User: How does this nanobody sit on CzrA, a helix-turn-helix transcriptional repressor from Bacillota?

Target: MSVKKPHHHPNSPCLENLPFDAEVADRLAGIFKQVGDPTRLKIFWLLCQQEECVTNIAYLLDMSSPAISHHLKSLKLADLVESERKGKEMFYRPKSNKPARLLEKILSQTFE

Starting nanobody: QVQLQESGGGLVQPGGSLRLSCAASGSTFRPYKMGWYRQAPGKQREQVATILPLGDADYADSVKGRFTISRDNAKNTVYLQMNSLKPEDTAVYYCNAKTAPLGATVTESWGQGTQVTVSS

Advisor: It rests against a largely helical surface. None of these nanobodies has been made or tested, so all structures and binding effects are predictions. Numbering is sequential along each chain, without an antibody scheme.

In CDR1, Arg30 pairs backbones with target Gln49, Tyr32 lies against target Trp45 and Ser108, and Lys33 forms a salt bridge with target Glu112. In CDR2, Leu52, Pro53 and Leu54 gather around target Glu104, while Asp56 pairs with target Lys105. CDR3 reaches target Trp45, Gln49, Leu61, Phe111 and Glu112.

User: What happens with phenylalanine in place of Leu52 and glutamate in place of Pro101?

Advisor: The predicted effect is negative. Leu52 rests on target Glu104, Lys105 and Ser108, whereas Pro101 only grazes target Gln49. A rigid ring may fit less well than leucine, but the mutant has no reliable pose, and either replacement could be responsible.

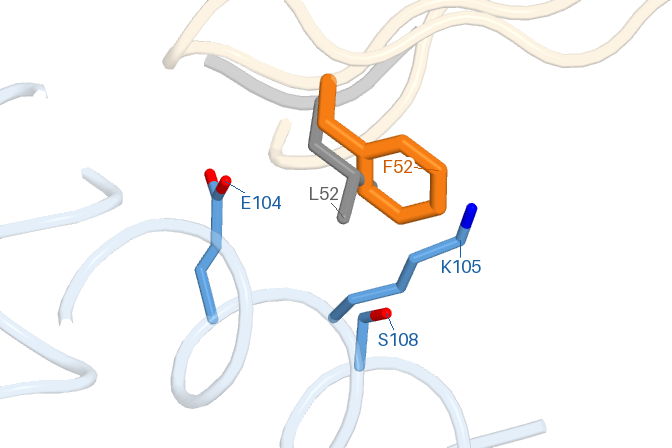
Phenylalanine in place of Leu52 near target Glu104, Lys105 and Ser108, with the old side chain gray, the new one orange and target residues blue. Only one of the repeated predictions is pictured each time, with dashes for its possible hydrogen bonds; the text follows the consensus of the predictions, so the two can differ.

User: And serine in place of Thr28, in CDR1?

Advisor: This has a negative predicted effect, and the pose becomes uncertain. Thr28 only brushes target Gln50, so contacts do not explain why losing a methyl group matters.

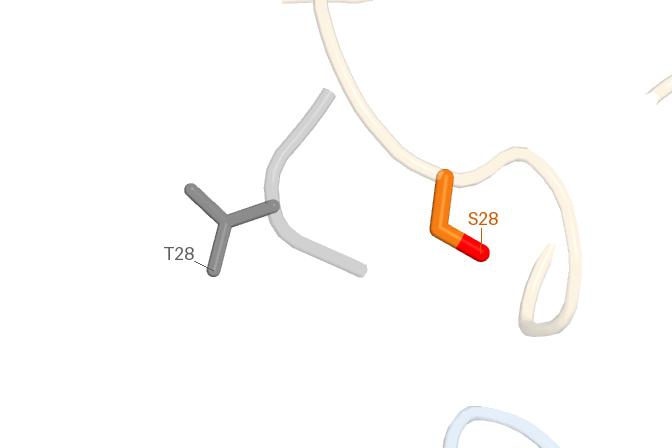
Serine in place of Thr28, overlaid on the earlier pose, with no target residue close enough to draw.

User: What about valine in place of Thr28, aspartate in place of Leu54 and alanine in place of Asp56?

Advisor: The predicted effect is strongly negative, with no dependable pose. Leu54 nestles among target Pro94, Ala100, Arg101 and Glu104. Aspartate would put a like charge near that glutamate, and alanine cannot keep the salt bridge to target Lys105. Either might hurt, as might Val28.

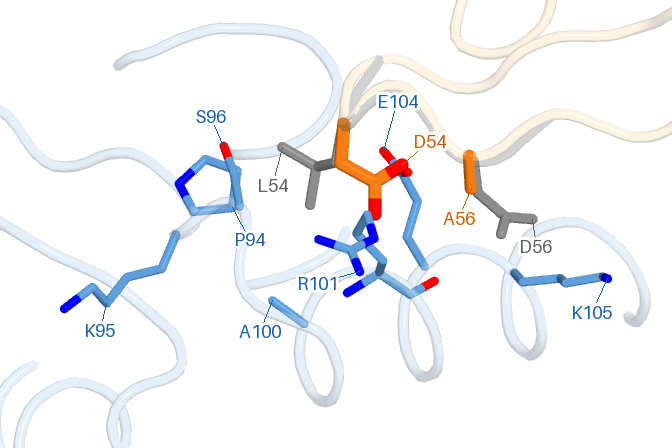
Aspartate in place of Leu54 and alanine in place of Asp56, overlaid on the earlier pose near target Pro94, Arg101, Glu104 and Lys105.

User: How about phenylalanine in place of Tyr32, methionine in place of Pro101 and tyrosine in place of Gly103?

Advisor: Together their predicted effect is positive, making this the best design so far. Phe32 gives up tyrosine's hydrogen bond to target Glu112 but lies against it, Trp45 and Ser108, suggesting the hydroxyl is dispensable. In CDR3, Met101 still only skims target Gln49, and Tyr103 makes no lasting contact. The credit cannot be divided.

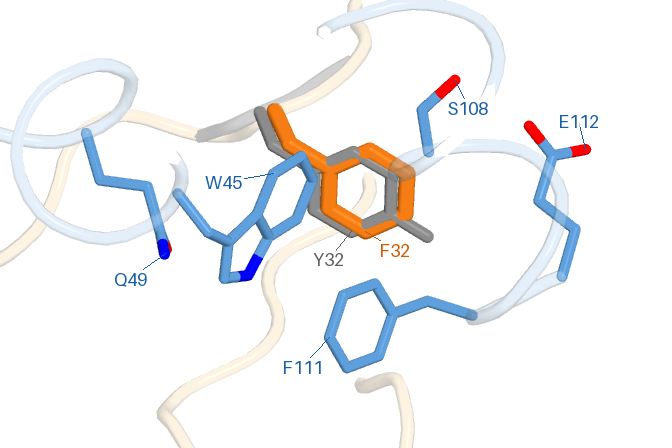
Phenylalanine in place of Tyr32 near target Trp45, Ser108 and Glu112.

User: From there, what of valine in place of Leu54, asparagine in place of Gly55 and tyrosine in place of Leu102?

Advisor: The model predicts a large negative effect and cannot place the mutant reliably. Valine shortens a well-surrounded CDR2 side chain, asparagine limits the backbone freedom beside it, and tyrosine adds bulk where Leu102 meets target Lys42 and Leu61. Any could contribute.

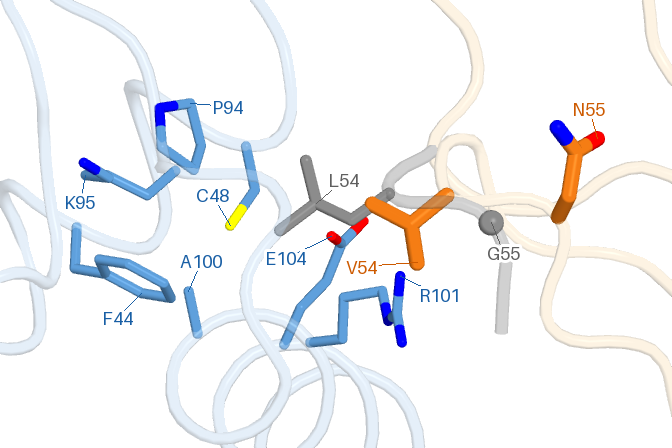
Valine in place of Leu54 and asparagine in place of Gly55 near target Pro94, Ala100, Arg101 and Glu104.

User: Within CDR3, what do glutamine in place of Ala100 and valine in place of Leu102 do?

Advisor: Their predicted effect is negative. Gln100 keeps the backbone hydrogen bond to target Gln49 and the contact with target Phe111. However, the shorter Val102 hardly reaches target Lys42 and Leu61, and binder Val106 loses target Phe111. Looser packing is a plausible cause.

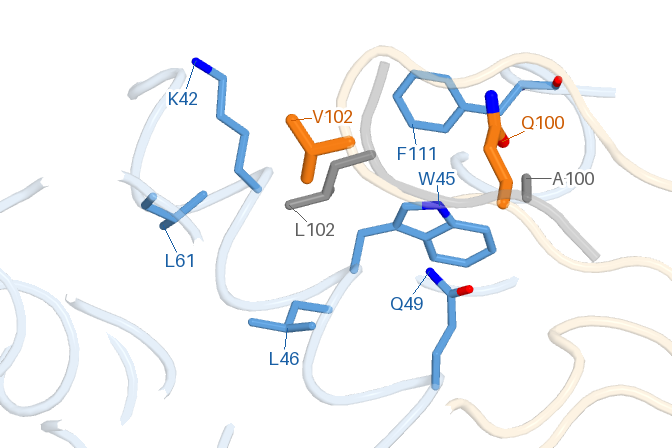
Glutamine in place of Ala100 and valine in place of Leu102 near target Lys42, Gln49, Leu61 and Phe111.

User: And proline in place of the binder's Ala100?

Advisor: That is strongly negative in the prediction, leaving no trustworthy pose. The alanine's backbone hydrogen-bonds to target Gln49. Proline lacks an amide hydrogen and constrains the loop, which could disrupt that arrangement.

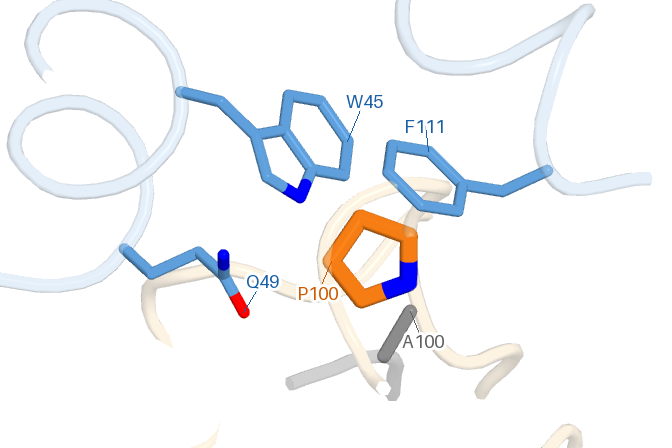
Proline in place of Ala100, overlaid on the earlier pose near target Trp45, Gln49 and Phe111.

User: What about serine in place of Thr28, tyrosine in place of Phe32 and isoleucine in place of Ala104?

Advisor: A large negative effect is predicted, and the placement is unclear. Tyrosine returns a hydroxyl to the ring beside target Trp45, and isoleucine enlarges a CDR3 residue that just grazes target Phe111. Ser28 is unfavorable alone in the starting design, but its share here is unknown.

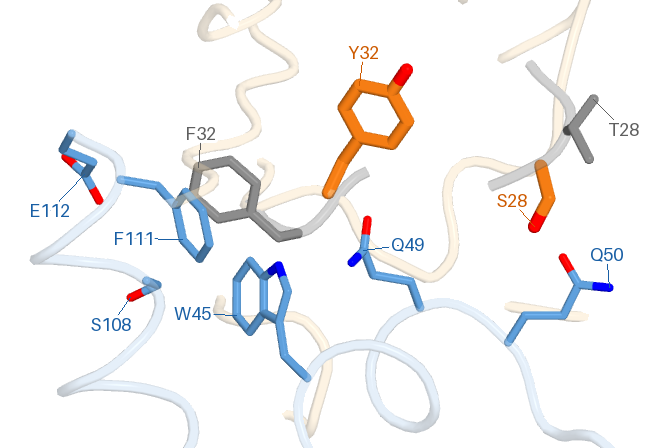
Tyrosine in place of Phe32 and serine in place of Thr28, overlaid on the earlier pose near target Trp45, Gln50 and Ser108.

User: How does asparagine in place of Thr28 fare?

Advisor: Its predicted effect is strongly negative, without a settled pose. Threonine's faint contact with target Gln50 explains little; perhaps it helps shape CDR1.

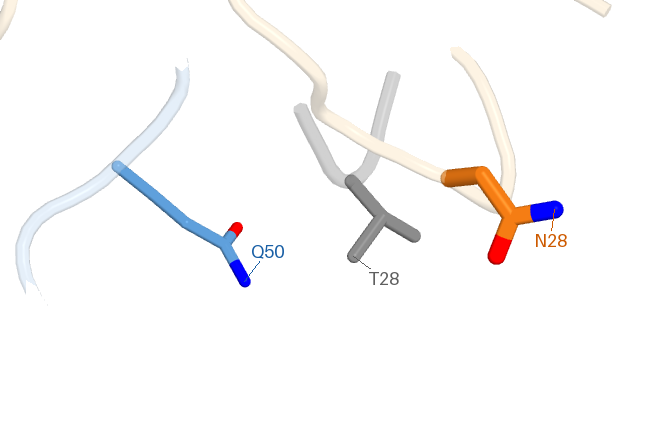
Asparagine in place of Thr28 near target Gln50.

User: What follows from valine in place of Pro53 and glycine in place of Tyr103?

Advisor: The predicted effect is positive, and this becomes the best design so far. Proline only leans on target Glu104, whereas Val53, which has an amide hydrogen, forms a backbone hydrogen bond to it. Neither residue at binder position 103 holds a steady contact, so valine is the likelier cause, though it is not isolated.

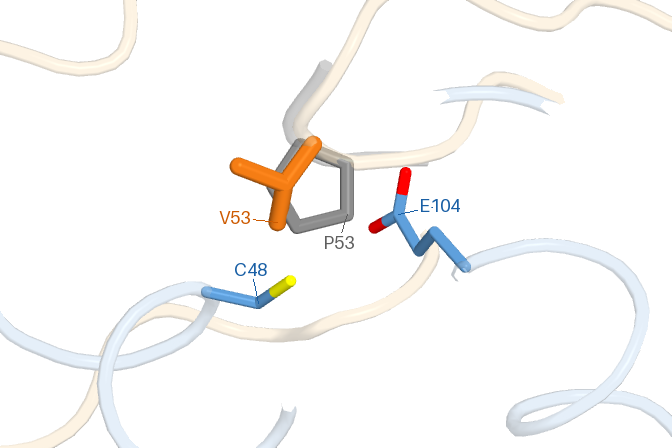
Valine in place of Pro53 near target Cys48 and Glu104.

User: Next, glutamine in place of Arg30, proline in place of Gly55 and proline in place of Asp56?

Advisor: The prediction shows a large negative effect and no clear docking position. Arg30 hydrogen-bonds to the backbone of target Cys48 and lies along target Gln49, contacts that glutamine may not preserve. The prolines remove the charge facing target Lys105 and may distort CDR2.

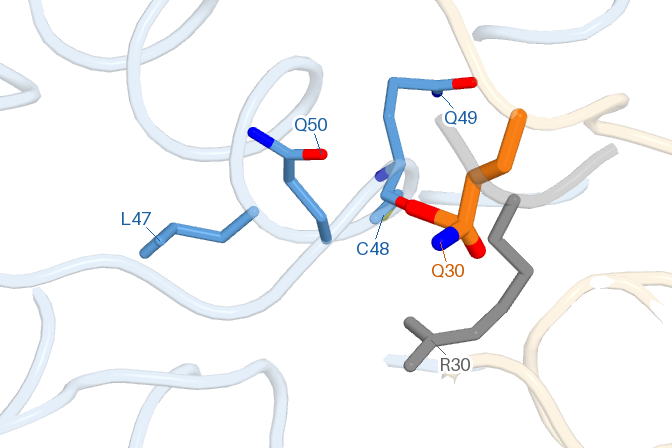
Glutamine in place of Arg30 near target Cys48, Gln49 and Gln50.

User: And lysine in place of Leu54 with tryptophan in place of Asp56?

Advisor: For this pair the predicted effect is strongly negative, and the pose is unresolved. Lysine would bring positive charge near target Arg101, while tryptophan cannot form the salt bridge with target Lys105. Their contributions cannot be separated.

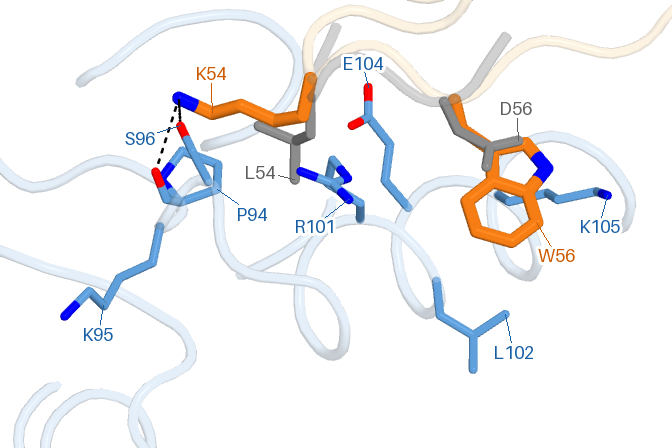
Lysine in place of Leu54 and tryptophan in place of Asp56 near target Pro94, Arg101, Glu104 and Lys105.

User: What does threonine in place of Val53 do?

Advisor: It has a positive predicted effect and is carried forward in the best design so far. Thr53 keeps the backbone hydrogen bond to target Glu104, adds another to that residue and gains one to the backbone of target Cys48. Threonine is shaped like valine, so its hydroxyl probably accounts for the gain.

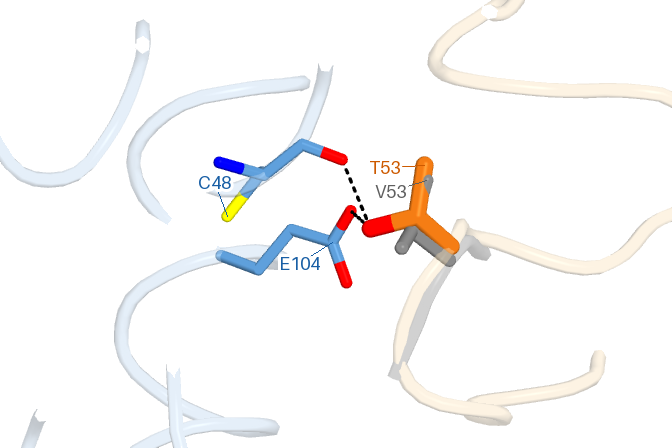
Threonine in place of Val53 near target Cys48 and Glu104.

User: What about proline in place of Thr53 with valine in place of the binder's Ala100?

Advisor: The predicted effect is large and negative. Pro53 merely rests on target Glu104. Val100 touches target Trp45 and Phe111 but lacks alanine's backbone hydrogen bonds to target Trp45 and Gln49, and binder Phe32 loses target Gln49. Packing seems a poor substitute for those bonds.

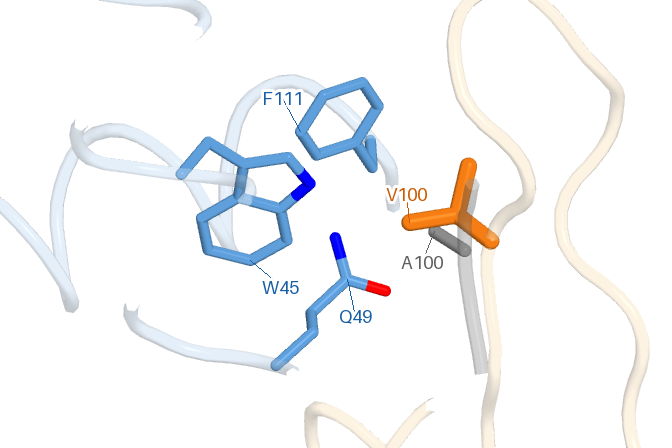
Valine in place of Ala100 near target Trp45, Gln49 and Phe111.

User: And proline in place of Thr53 alone?

Advisor: Even alone, its predicted effect is strongly negative. Lacking both hydroxyl and amide hydrogen, proline loses the bonds to target Cys48 and Glu104. Binder Phe32 again loses target Gln49, and binder Ala100 loses its bond to target Trp45, so Thr53 may help seat the other loops.

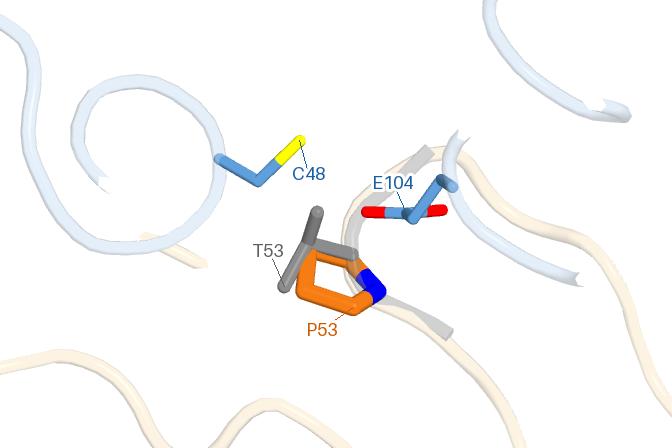
Proline in place of Thr53 near target Cys48 and Glu104.

User: How about arginine in place of Phe32?

Advisor: The effect is predicted to be negative. Arg32 still lies against target Trp45 and Gln49 and now hydrogen-bonds to target Ser108. Binder Thr53 gains packing with target Cys48, but binder Ala100 loses its bond to target Trp45. A nonpolar ring may suit this spot better than a flexible, charged chain.

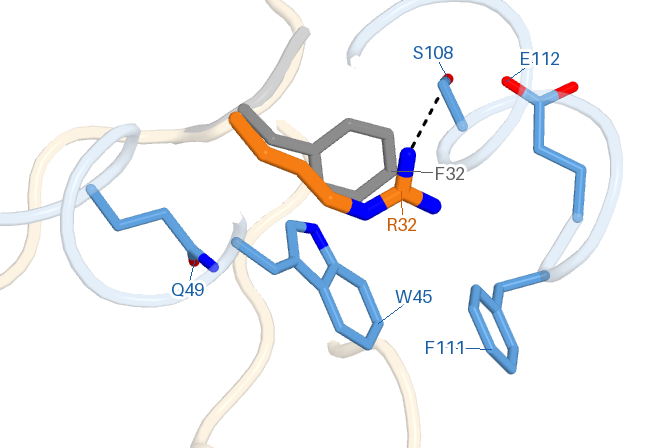
Arginine in place of Phe32 near target Trp45, Gln49 and Ser108.

User: And histidine in place of Leu54?

Advisor: This replacement has a strongly negative predicted effect and yields no reliable pose. A flat, polar ring probably cannot match leucine's fit among target Pro94, Ala100, Arg101 and Glu104.

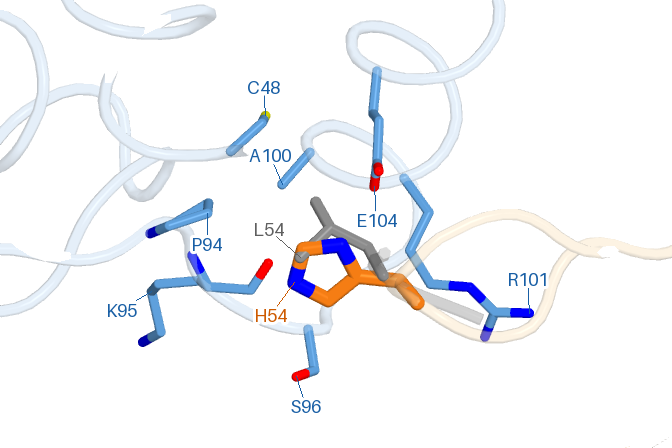
Histidine in place of Leu54 near target Pro94, Ala100, Arg101 and Glu104.

User: What about phenylalanine in place of Leu52 with valine in place of Leu54?

Advisor: A strongly negative effect is predicted. Phe52 loses target Ser108, and Val54 loses target Ala100 while gaining a backbone bond to target Ser96. Binder Asp56 picks up target Arg101, but Phe29 leaves target Gln49 and Gln50, and Arg30 trades its backbone pairing with target Gln49 for other hydrogen bonds. Shape apparently matters as well as hydrophobicity.

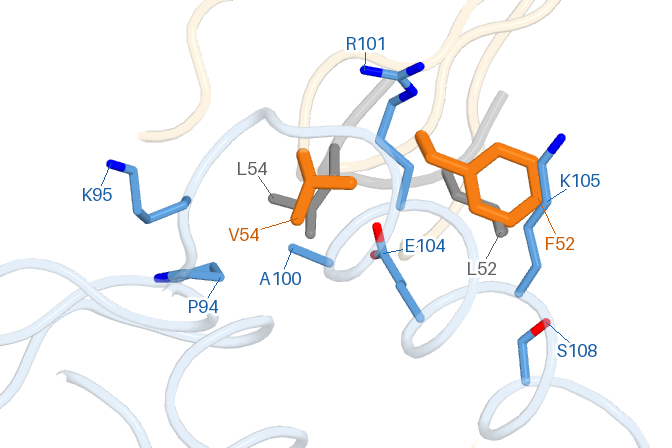
Phenylalanine in place of Leu52 and valine in place of Leu54 near target Pro94, Ala100, Glu104 and Ser108.

User: And glutamate in place of Leu52?

Advisor: The predicted effect is strongly negative. Glu52 forms a salt bridge with target Lys105, as binder Asp58 now does, and hydrogen-bonds to target Ser108. Yet where leucine packs against target Glu104, glutamate puts a like charge nearby. Repulsion and lost packing probably outweigh the new bonds.

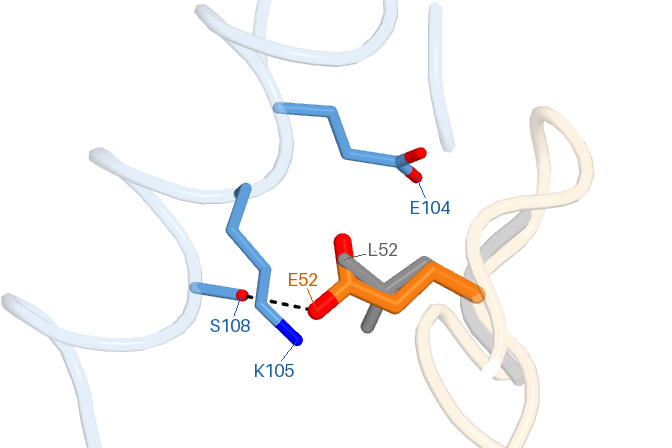
Glutamate in place of Leu52 near target Glu104, Lys105 and Ser108.

User: Which design is best overall?

Advisor: It is the mutant with phenylalanine in place of Tyr32, threonine in place of Pro53 and methionine in place of Pro101. Its predicted advantage over the start is large, though confidence in the interface is moderate.

Final nanobody: QVQLQESGGGLVQPGGSLRLSCAASGSTFRPFKMGWYRQAPGKQREQVATILTLGDADYADSVKGRFTISRDNAKNTVYLQMNSLKPEDTAVYYCNAKTAMLGATVTESWGQGTQVTVSS

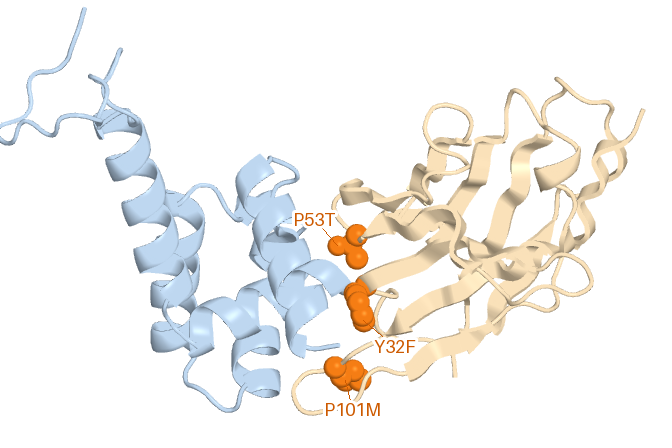
The final complex, with the target pale blue, the binder pale orange and side chains that differ from the start as orange spheres.

User: What does this target want from a binder?

Advisor: The predictions favor a small hydrogen-bonding residue at binder position 53, with threonine linking target Cys48 and Glu104. They favor leucines on either side: Leu52 against target Glu104, Lys105 and Ser108, and Leu54 among target Pro94, Ala100, Arg101 and Glu104.

Nearby, an aromatic ring at binder position 32 covers target Trp45, and binder Phe29, Arg30 and a small Ala100 hold target Gln49. Binder Leu102 and Val106 add nonpolar contact with target Lys42 and Phe111, while Lys33 and Asp56 pair with target Glu112 and Lys105, respectively. Most of these are not varied alone.

The predictions argue against proline at binder positions 53 and 100, glutamate at 52, histidine at 54, arginine at 32, and replacing Thr28 with serine or asparagine, despite its slight contact.